# Mutating a minibinder against a GST N-terminal domain-containing protein

The target is a GST N-terminal domain-containing protein from Gammaproteobacteria, or possibly one domain of it: MSENYTLYQYESCPFCYRVRLFLDEAGITLQLKDTMMDQGAFVELIRGGGSPTVPCLRIEDSSGDVRWLYESLDIIKFLKERKNQGNGFVD

The starting design is a minibinder of 93 residues: SELEKLREKVKKMFNSLISRLKNKKKLKRLLEEALRLVRESKDRRIFLENMENSAKNNKKAFEEGFYSEEQLEKSVEKFLRDFIIMARIKLSQ

Co-folded model of the target and the binder:
């Protein structure tokens, strides 16, 4: 089963940087949306996740169900677990 | 008012961060411009809350040792510059 990931963040956010550093080190590529410069991304985050706080990972499963995961360390833990399970990312 | 209290809190938080950094004059000038743009905005509360969260997160990143003083300075400057750009765009709409 495949999942699609989008990280809601902005460049100067310290804990967004923590997640991006992890992604680089782990060789993970996923979609980034900039909530400071992209008003549409900001609105998506508030309406979907319920909070303007970043970083936030949007997780869409193969059924189209969406989960919004906040907190940089929890995001990193989640992505580590998916990577360790072989391939949580779709070809 | 609640907004004036929040504005003063945000100003104090950034001044505290800036007081430990090398480029104080530049950073204070950026802070003053950001706060000026907030005053002109219809979204004052949202803008001030965004600034407050940035100051909190930068302080925490430094206190946890995730940021050096150099990284803190770059982060604070980048935030203020990007905030000013975003605020100017919003005011032009």

On one side of the site, the target's Pro14 and Phe15 offer nonpolar rings beside the charged Arg18. On another, its Met36, Met37 and Phe42 form a greasy patch near Gln39. The binder meets these with helices 3 and 4 and the loop between them.

All structures and binding effects here are computed, not measured in a laboratory. Each trial mutates the template, meaning the best design so far.

## Trial 1: Tyr67Arg + Met86Ile

Is Tyr67Arg + Met86Ile tolerated without loss of affinity?

Result: No, predicted affinity falls sharply, and the starting design remains the template.

The binder's Arg67 rests on target Pro14 as the tyrosine did, while Ile86 keeps target Met36 and adds Met37. Elsewhere, binder Lys60 gains a salt bridge to target Glu71, and binder Lys90 loses its hydrogen bond to Gln39. These mixed changes do not explain so large a drop.

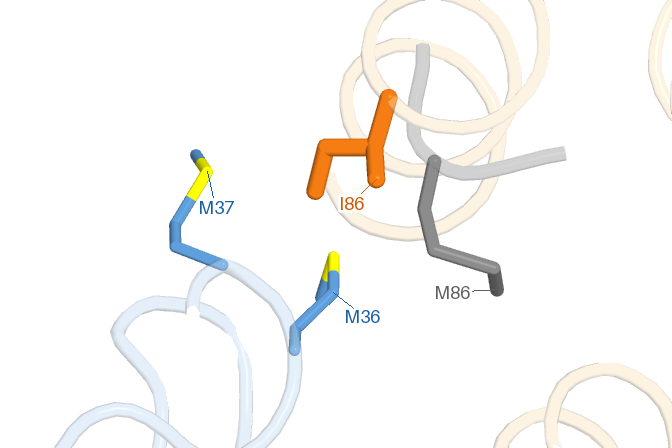
Met86Ile beside target Met36 and Met37, with the old side chain gray, the new one orange and target residues blue. Only one of the repeated predictions is pictured each time, with dashes for its possible hydrogen bonds; a bond that most other predictions lack is treated as absent in the text.

## Trial 2: Ala61Arg + Phe66Trp

What would you expect Ala61Arg + Phe66Trp to do to the strength of binding, if anything?

Result: The prediction is weaker binding, so the template stays.

In the template, binder Ala61 sits against target Pro14 and Phe15, and Phe66 against target Tyr17 and Arg18. The variant docks differently: Arg61 hydrogen-bonds to the target's Gln39 and Thr35 backbone, and Trp66 lies on the target's Phe42, Val43 and Ile46. The larger side chains may not fit the original arrangement.

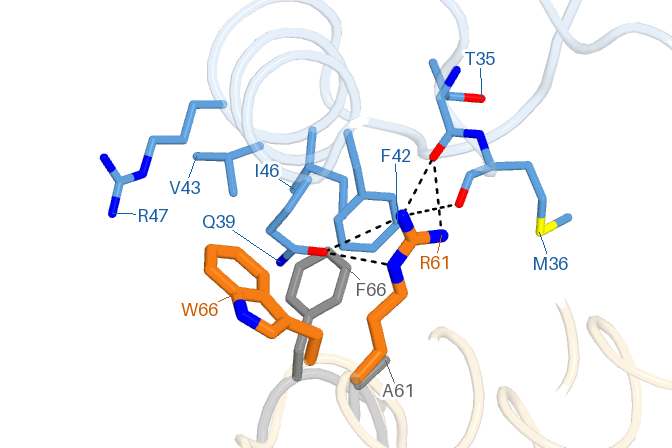
Ala61Arg + Phe66Trp near target Thr35, Gln39, Phe42 and Ile46, with the old binder laid onto the new pose.

## Trial 3: Ile46Lys + Asn50Phe + Phe66Asp + Phe79Trp

True or false: Ile46Lys + Asn50Phe + Phe66Asp + Phe79Trp would boost affinity.

Result: False; computed affinity goes far down, and the mutations are dropped.

The variant cannot be placed reliably on the target. In the template, binder Ile46 touches target Phe42, Phe66 touches target Tyr17 and Arg18, and Phe79 touches target Tyr10 and Met36. Putting charges at 46 and 66 plausibly spoils nonpolar packing, though the added bulk at 50 and 79 could also contribute.

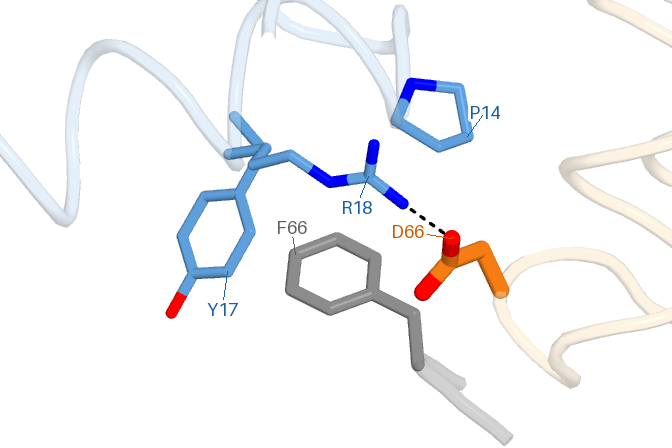
Phe66Asp with target Pro14, Tyr17 and Arg18.

## Trial 4: Glu64Leu + Tyr67Phe

Compare the Glu64Leu + Tyr67Phe variant with the template: which binds more tightly?

Result: The template does, by a wide predicted margin, and it is retained.

No dependable binding arrangement emerges. Leucine cannot reproduce the salt bridge from binder Glu64 to target Arg18, whereas Phe67 keeps the ring that lay on target Pro14. The lost charge therefore seems the likelier cause, although neither mutation is tested alone.

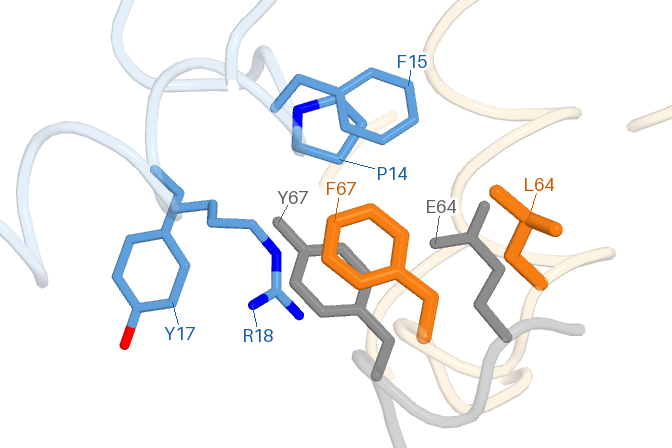
Glu64Leu + Tyr67Phe with target Pro14, Phe15, Tyr17 and Arg18.

## Trial 5: Asn58His + Phe83Tyr

Can the binder take Asn58His + Phe83Tyr without losing affinity?

Result: No, a large loss is predicted, and neither mutation is kept.

The template's Asn58 contacts target Pro14, while its Phe83 only grazes target Met36. Histidine might crowd the proline, or the new hydroxyl might be awkward to bury. Because the variant's position on the target is uncertain, both remain guesses.

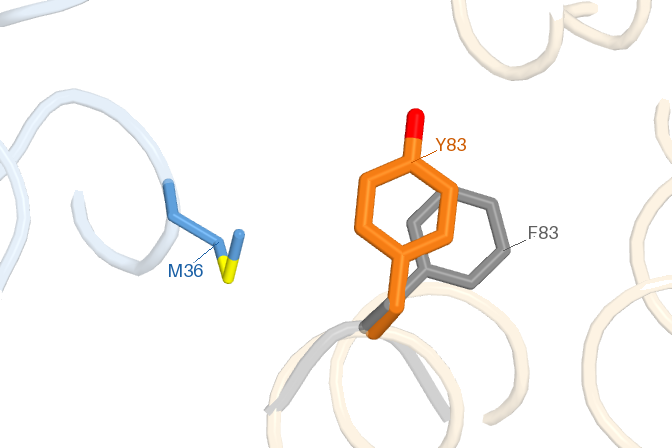
Phe83Tyr near target Met36, with the variant laid onto the template's pose.

## Trial 6: Glu64Ile + Phe66Tyr

How do you expect Glu64Ile + Phe66Tyr to affect binding?

Result: It is predicted to weaken it, leaving the template unchanged.

The binder adopts another pose. Where Glu64 paired with target Arg18, Ile64 finds no lasting partner, and the ring at binder position 66 moves from the target's Tyr17 and Arg18 to its Ile46. The salt bridge may help hold this end of the binder in place.

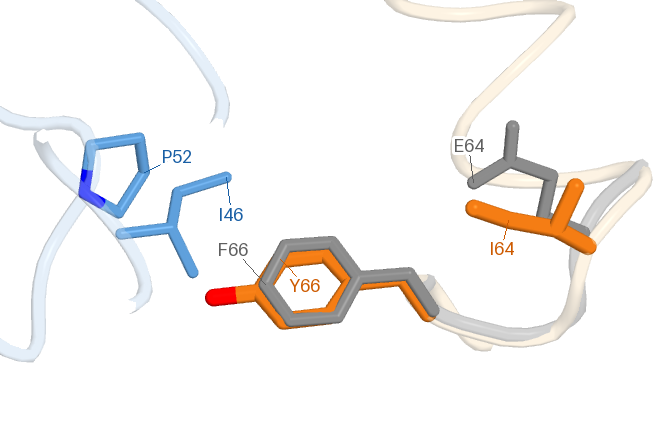
Glu64Ile + Phe66Tyr with target Ile46 and Pro52, the old binder superimposed on the new pose.

## Trial 7: Asn50Trp + Asn57Leu + Lys60Val + Ala61Met

True or false: Asn50Trp + Asn57Leu + Lys60Val + Ala61Met would raise affinity.

Result: False; modelled affinity drops steeply, and the template stands.

The template's Asn57, Lys60 and Ala61 gather around target Phe15, with Asn57 and Ala61 also touching target Pro14. Greasier side chains might seem to suit those rings, yet the variant has no convincing docked position. Shape may matter more here than hydrophobicity, and the bulky tryptophan at binder position 50 is another suspect.

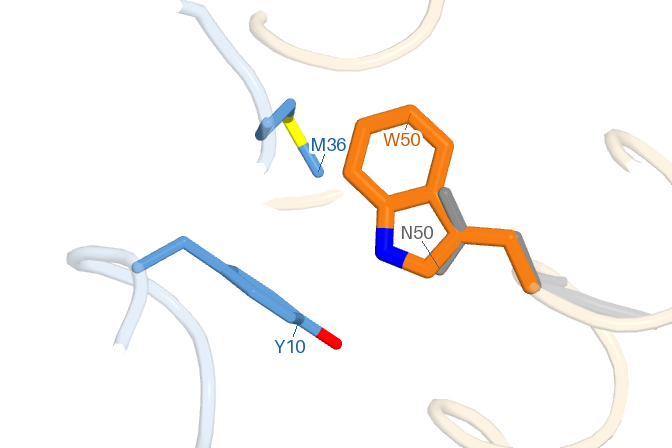
Asn50Trp near target Tyr10 and Met36, with the variant laid onto the template's pose.

## Trial 8: Ile46Ser + Asn57Glu + Lys78Ala + Phe79Gln

Which binds more tightly, the template or Ile46Ser + Asn57Glu + Lys78Ala + Phe79Gln?

Result: The template is predicted to bind far more tightly, so we keep it.

The variant's placement is unresolved. Alanine cannot make the salt bridge from binder Lys78 to target Glu11. Serine and glutamine remove nonpolar surface that covered target Phe42, Tyr10 and Met36, and Glu57 puts a charge at a position facing target Pro14 and Phe15. Any of these could be costly.

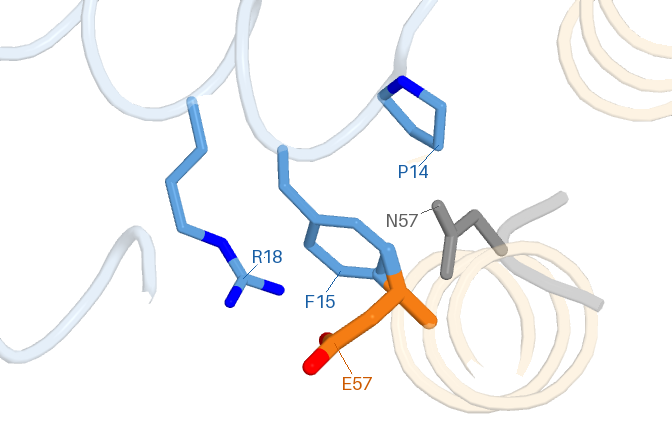
Asn57Glu with target Pro14, Phe15 and Arg18.

## Trial 9: Asp43Leu + Asn53Val

Is Asp43Leu + Asn53Val tolerated without loss of affinity?

Result: Yes, and predicted affinity even improves. This variant becomes the template.

Neither original residue holds a steady contact. Now Leu43, in a binder loop, leans on target Gln39, and Val53, in helix 3, nestles against target Pro52 and Thr53. Nearby, binder Glu49 reaches target Phe42, and Asn50 hydrogen-bonds to the target's Thr35 backbone. The broader packing apparently outweighs some losses, including binder Glu64's salt bridge to target Arg18.

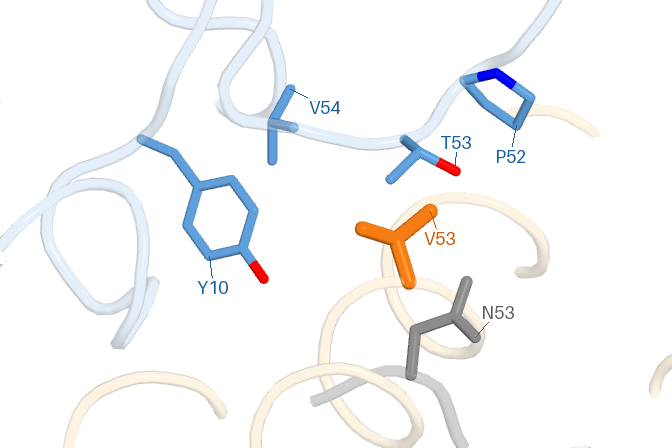
Asn53Val with target Tyr10, Pro52, Thr53 and Val54.

## Trial 10: Val53Leu + Ala61Thr

What, if anything, should Val53Leu + Ala61Thr do to binding strength?

Result: It is expected to weaken binding greatly, and it is discarded.

The template's Val53 fits against target Pro52 and Thr53, and its Ala61 against target Pro14 and Phe15. Both replacements are only a little larger, yet no trustworthy pose is found. One or both positions probably have little room to spare.

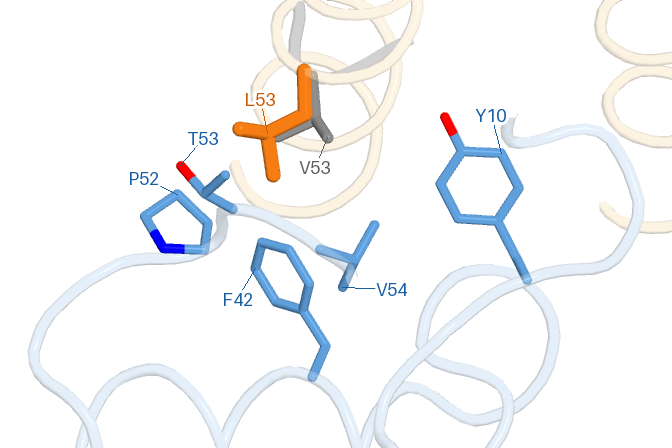
Val53Leu near target Tyr10, Pro52 and Thr53, with the variant laid onto the template's pose.

## Trial 11: Val53Ile + Lys78Arg

True or false: Val53Ile + Lys78Arg would increase affinity.

Result: False; predicted affinity is much lower, so the template holds.

Both swaps preserve chemical character, but each sheds contact. Binder Ile53 keeps target Pro52 and loses Thr53, while binder Arg78 keeps target Ser12 and loses Glu11. This suggests that these target loops are sensitive to exact side-chain shape.

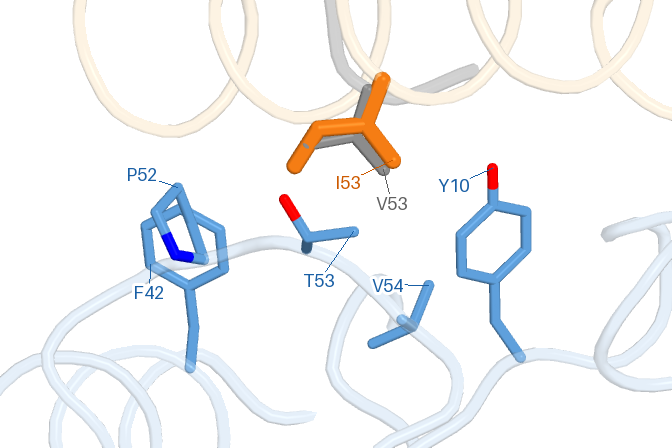
Val53Ile with target Tyr10, Phe42, Pro52, Thr53 and Val54.

## Trial 12: Phe66Ile + Ser75Asn

Set Phe66Ile + Ser75Asn beside the template: which holds the target more tightly?

Result: The template, by a large computed margin, and it carries on.

In this template, binder Phe66 spans target Pro14, Phe15 and Arg18, whereas isoleucine reaches only Phe15. Binder Ser75 hydrogen-bonds to the backbone of target Ser12, a residue that asparagine merely brushes. Losing the broad ring and that short polar link may loosen the whole fit, since binder Val53 also slips off target Thr53.

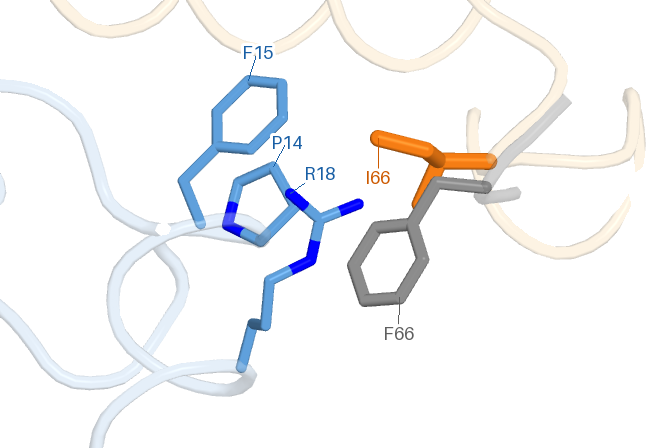
Phe66Ile with target Pro14, Phe15 and Arg18.

## Trial 13: Asn50Leu + Ile85Lys

Does the binder tolerate Asn50Leu + Ile85Lys with its affinity intact?

Result: Yes, and modelled affinity rises. Both mutations enter the template.

Binder Leu50 gives up asparagine's hydrogen bond to the target's Thr35 backbone but stays against target Met36 and Phe42, which plausibly prefer a nonpolar neighbour. Binder Phe79 and Asp82 pick up contact with Met36 as binder Phe83 loses it. Position 85 has no stable target contact before or after, so Leu50 is the likelier contributor, though it is not isolated.

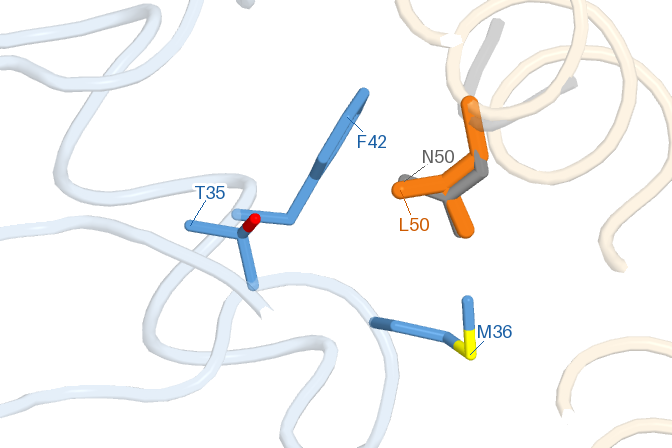
Asn50Leu with target Thr35, Met36 and Phe42.

## Trial 14: Leu43Asp + Ile46Arg + Tyr67Leu + Glu70Lys

What effect on binding would you expect from Leu43Asp + Ile46Arg + Tyr67Leu + Glu70Lys?

Result: Stronger binding is predicted, and this variant takes over as the template.

Binder Arg46 keeps isoleucine's contact with target Phe42 and also covers Gln39, which the restored Asp43 scarcely reaches. Arginine's long stem and polar tip may suit that mixed surface. Binder Leu67 still meets target Pro14, Glu64 gains contact with target Phe15, and position 70 still has no steady partner. The credit belongs to the whole set.

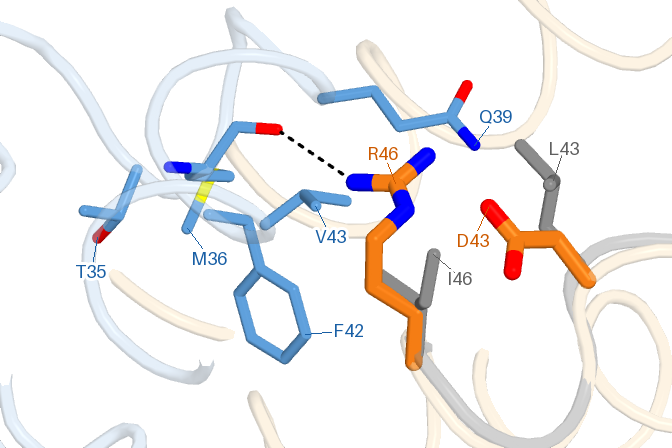
Leu43Asp + Ile46Arg with target Met36, Gln39 and Phe42.

## Trial 15: Lys60Leu + Glu64Tyr

True or false: Lys60Leu + Glu64Tyr would boost affinity.

Result: False; computed affinity falls a long way, and the template is kept.

In the current template, binder Lys60 pairs with target Glu71, binder Glu64 again pairs with target Arg18, and both lie along target Phe15. Leu60 preserves that packing, Tyr64 hardly does, and both salt bridges vanish. Nonpolar contact seems a poor substitute for these matched charges.

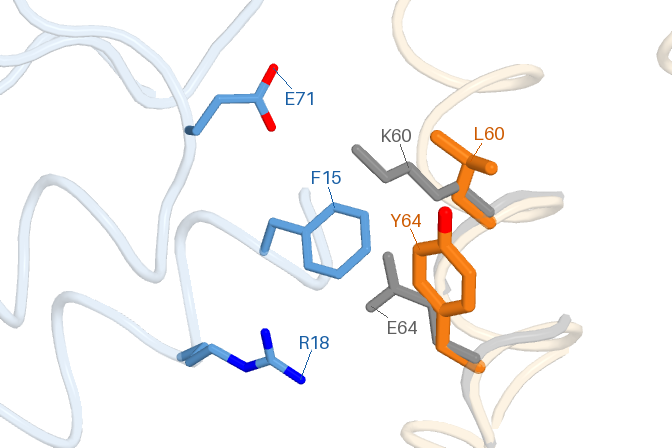
Lys60Leu + Glu64Tyr with target Phe15, Arg18 and Glu71.

## Trial 16: Leu50Ile + Phe66Tyr

Compare Leu50Ile + Phe66Tyr with the template: which binds more tightly?

Result: Neither; they look about equivalent in prediction, so the template stays.

Binder Ile50 covers target Met36 and Phe42 as leucine does. Tyr66 keeps target Pro14 and Arg18 and adds Phe15, and binder Lys90 gains a hydrogen bond to the target's Met37 backbone, without evident benefit. Tolerance of tyrosine here hints that Glu64Ile was the trouble in trial 6, although the templates differ.

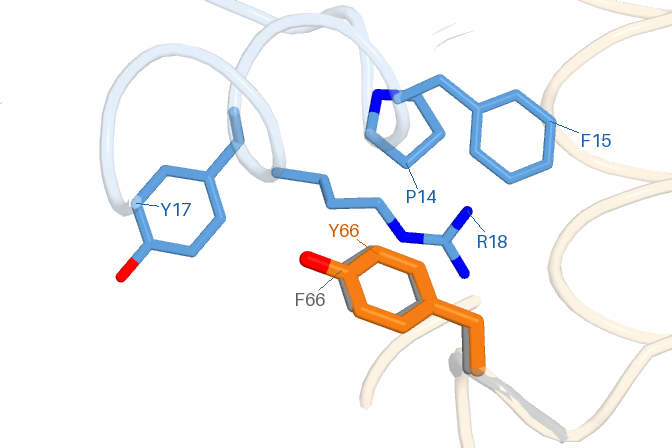
Phe66Tyr with target Pro14, Phe15, Tyr17 and Arg18.

## The final design and what the target wants

The best design comes from trial 14: SELEKLREKVKKMFNSLISRLKNKKKLKRLLEEALRLVRESKDRRRFLELMEVSAKNNKKAFEEGFLSEKQLEKSVEKFLRDFIKMARIKLSQ

It carries Ile46Arg + Asn50Leu + Asn53Val + Tyr67Leu + Glu70Lys + Ile85Lys. Its interface is modelled with confidence, and its predicted binding is far better than the starting design's.

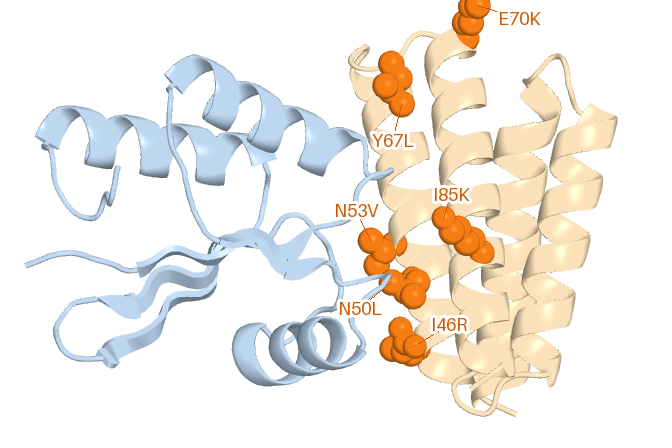
The final complex, with the target pale blue, the binder pale orange and side chains that differ from the start as orange spheres.

Every trial combines mutations, so preferences at single positions are inferences. Along binder helix 3, the predictions favor arginine at 46 against target Gln39 and Phe42, leucine or isoleucine at 50 against target Met36 and Phe42, and valine at 53 against target Pro52 and Thr53.

Around target Pro14 and Phe15, they favor keeping the binder's Asn57, Asn58, small Ala61 and a phenylalanine or tyrosine at 66. They also favor binder Phe79 against target Tyr10 and Met36, and the charges of binder Lys60, Glu64 and Lys78 opposite target Glu71, Arg18 and Glu11, respectively.

They disfavor variants that enlarge the binder's Val53 or Ala61, put a large aromatic at 50, remove the ring at 66, or trade the paired charges for hydrophobic side chains.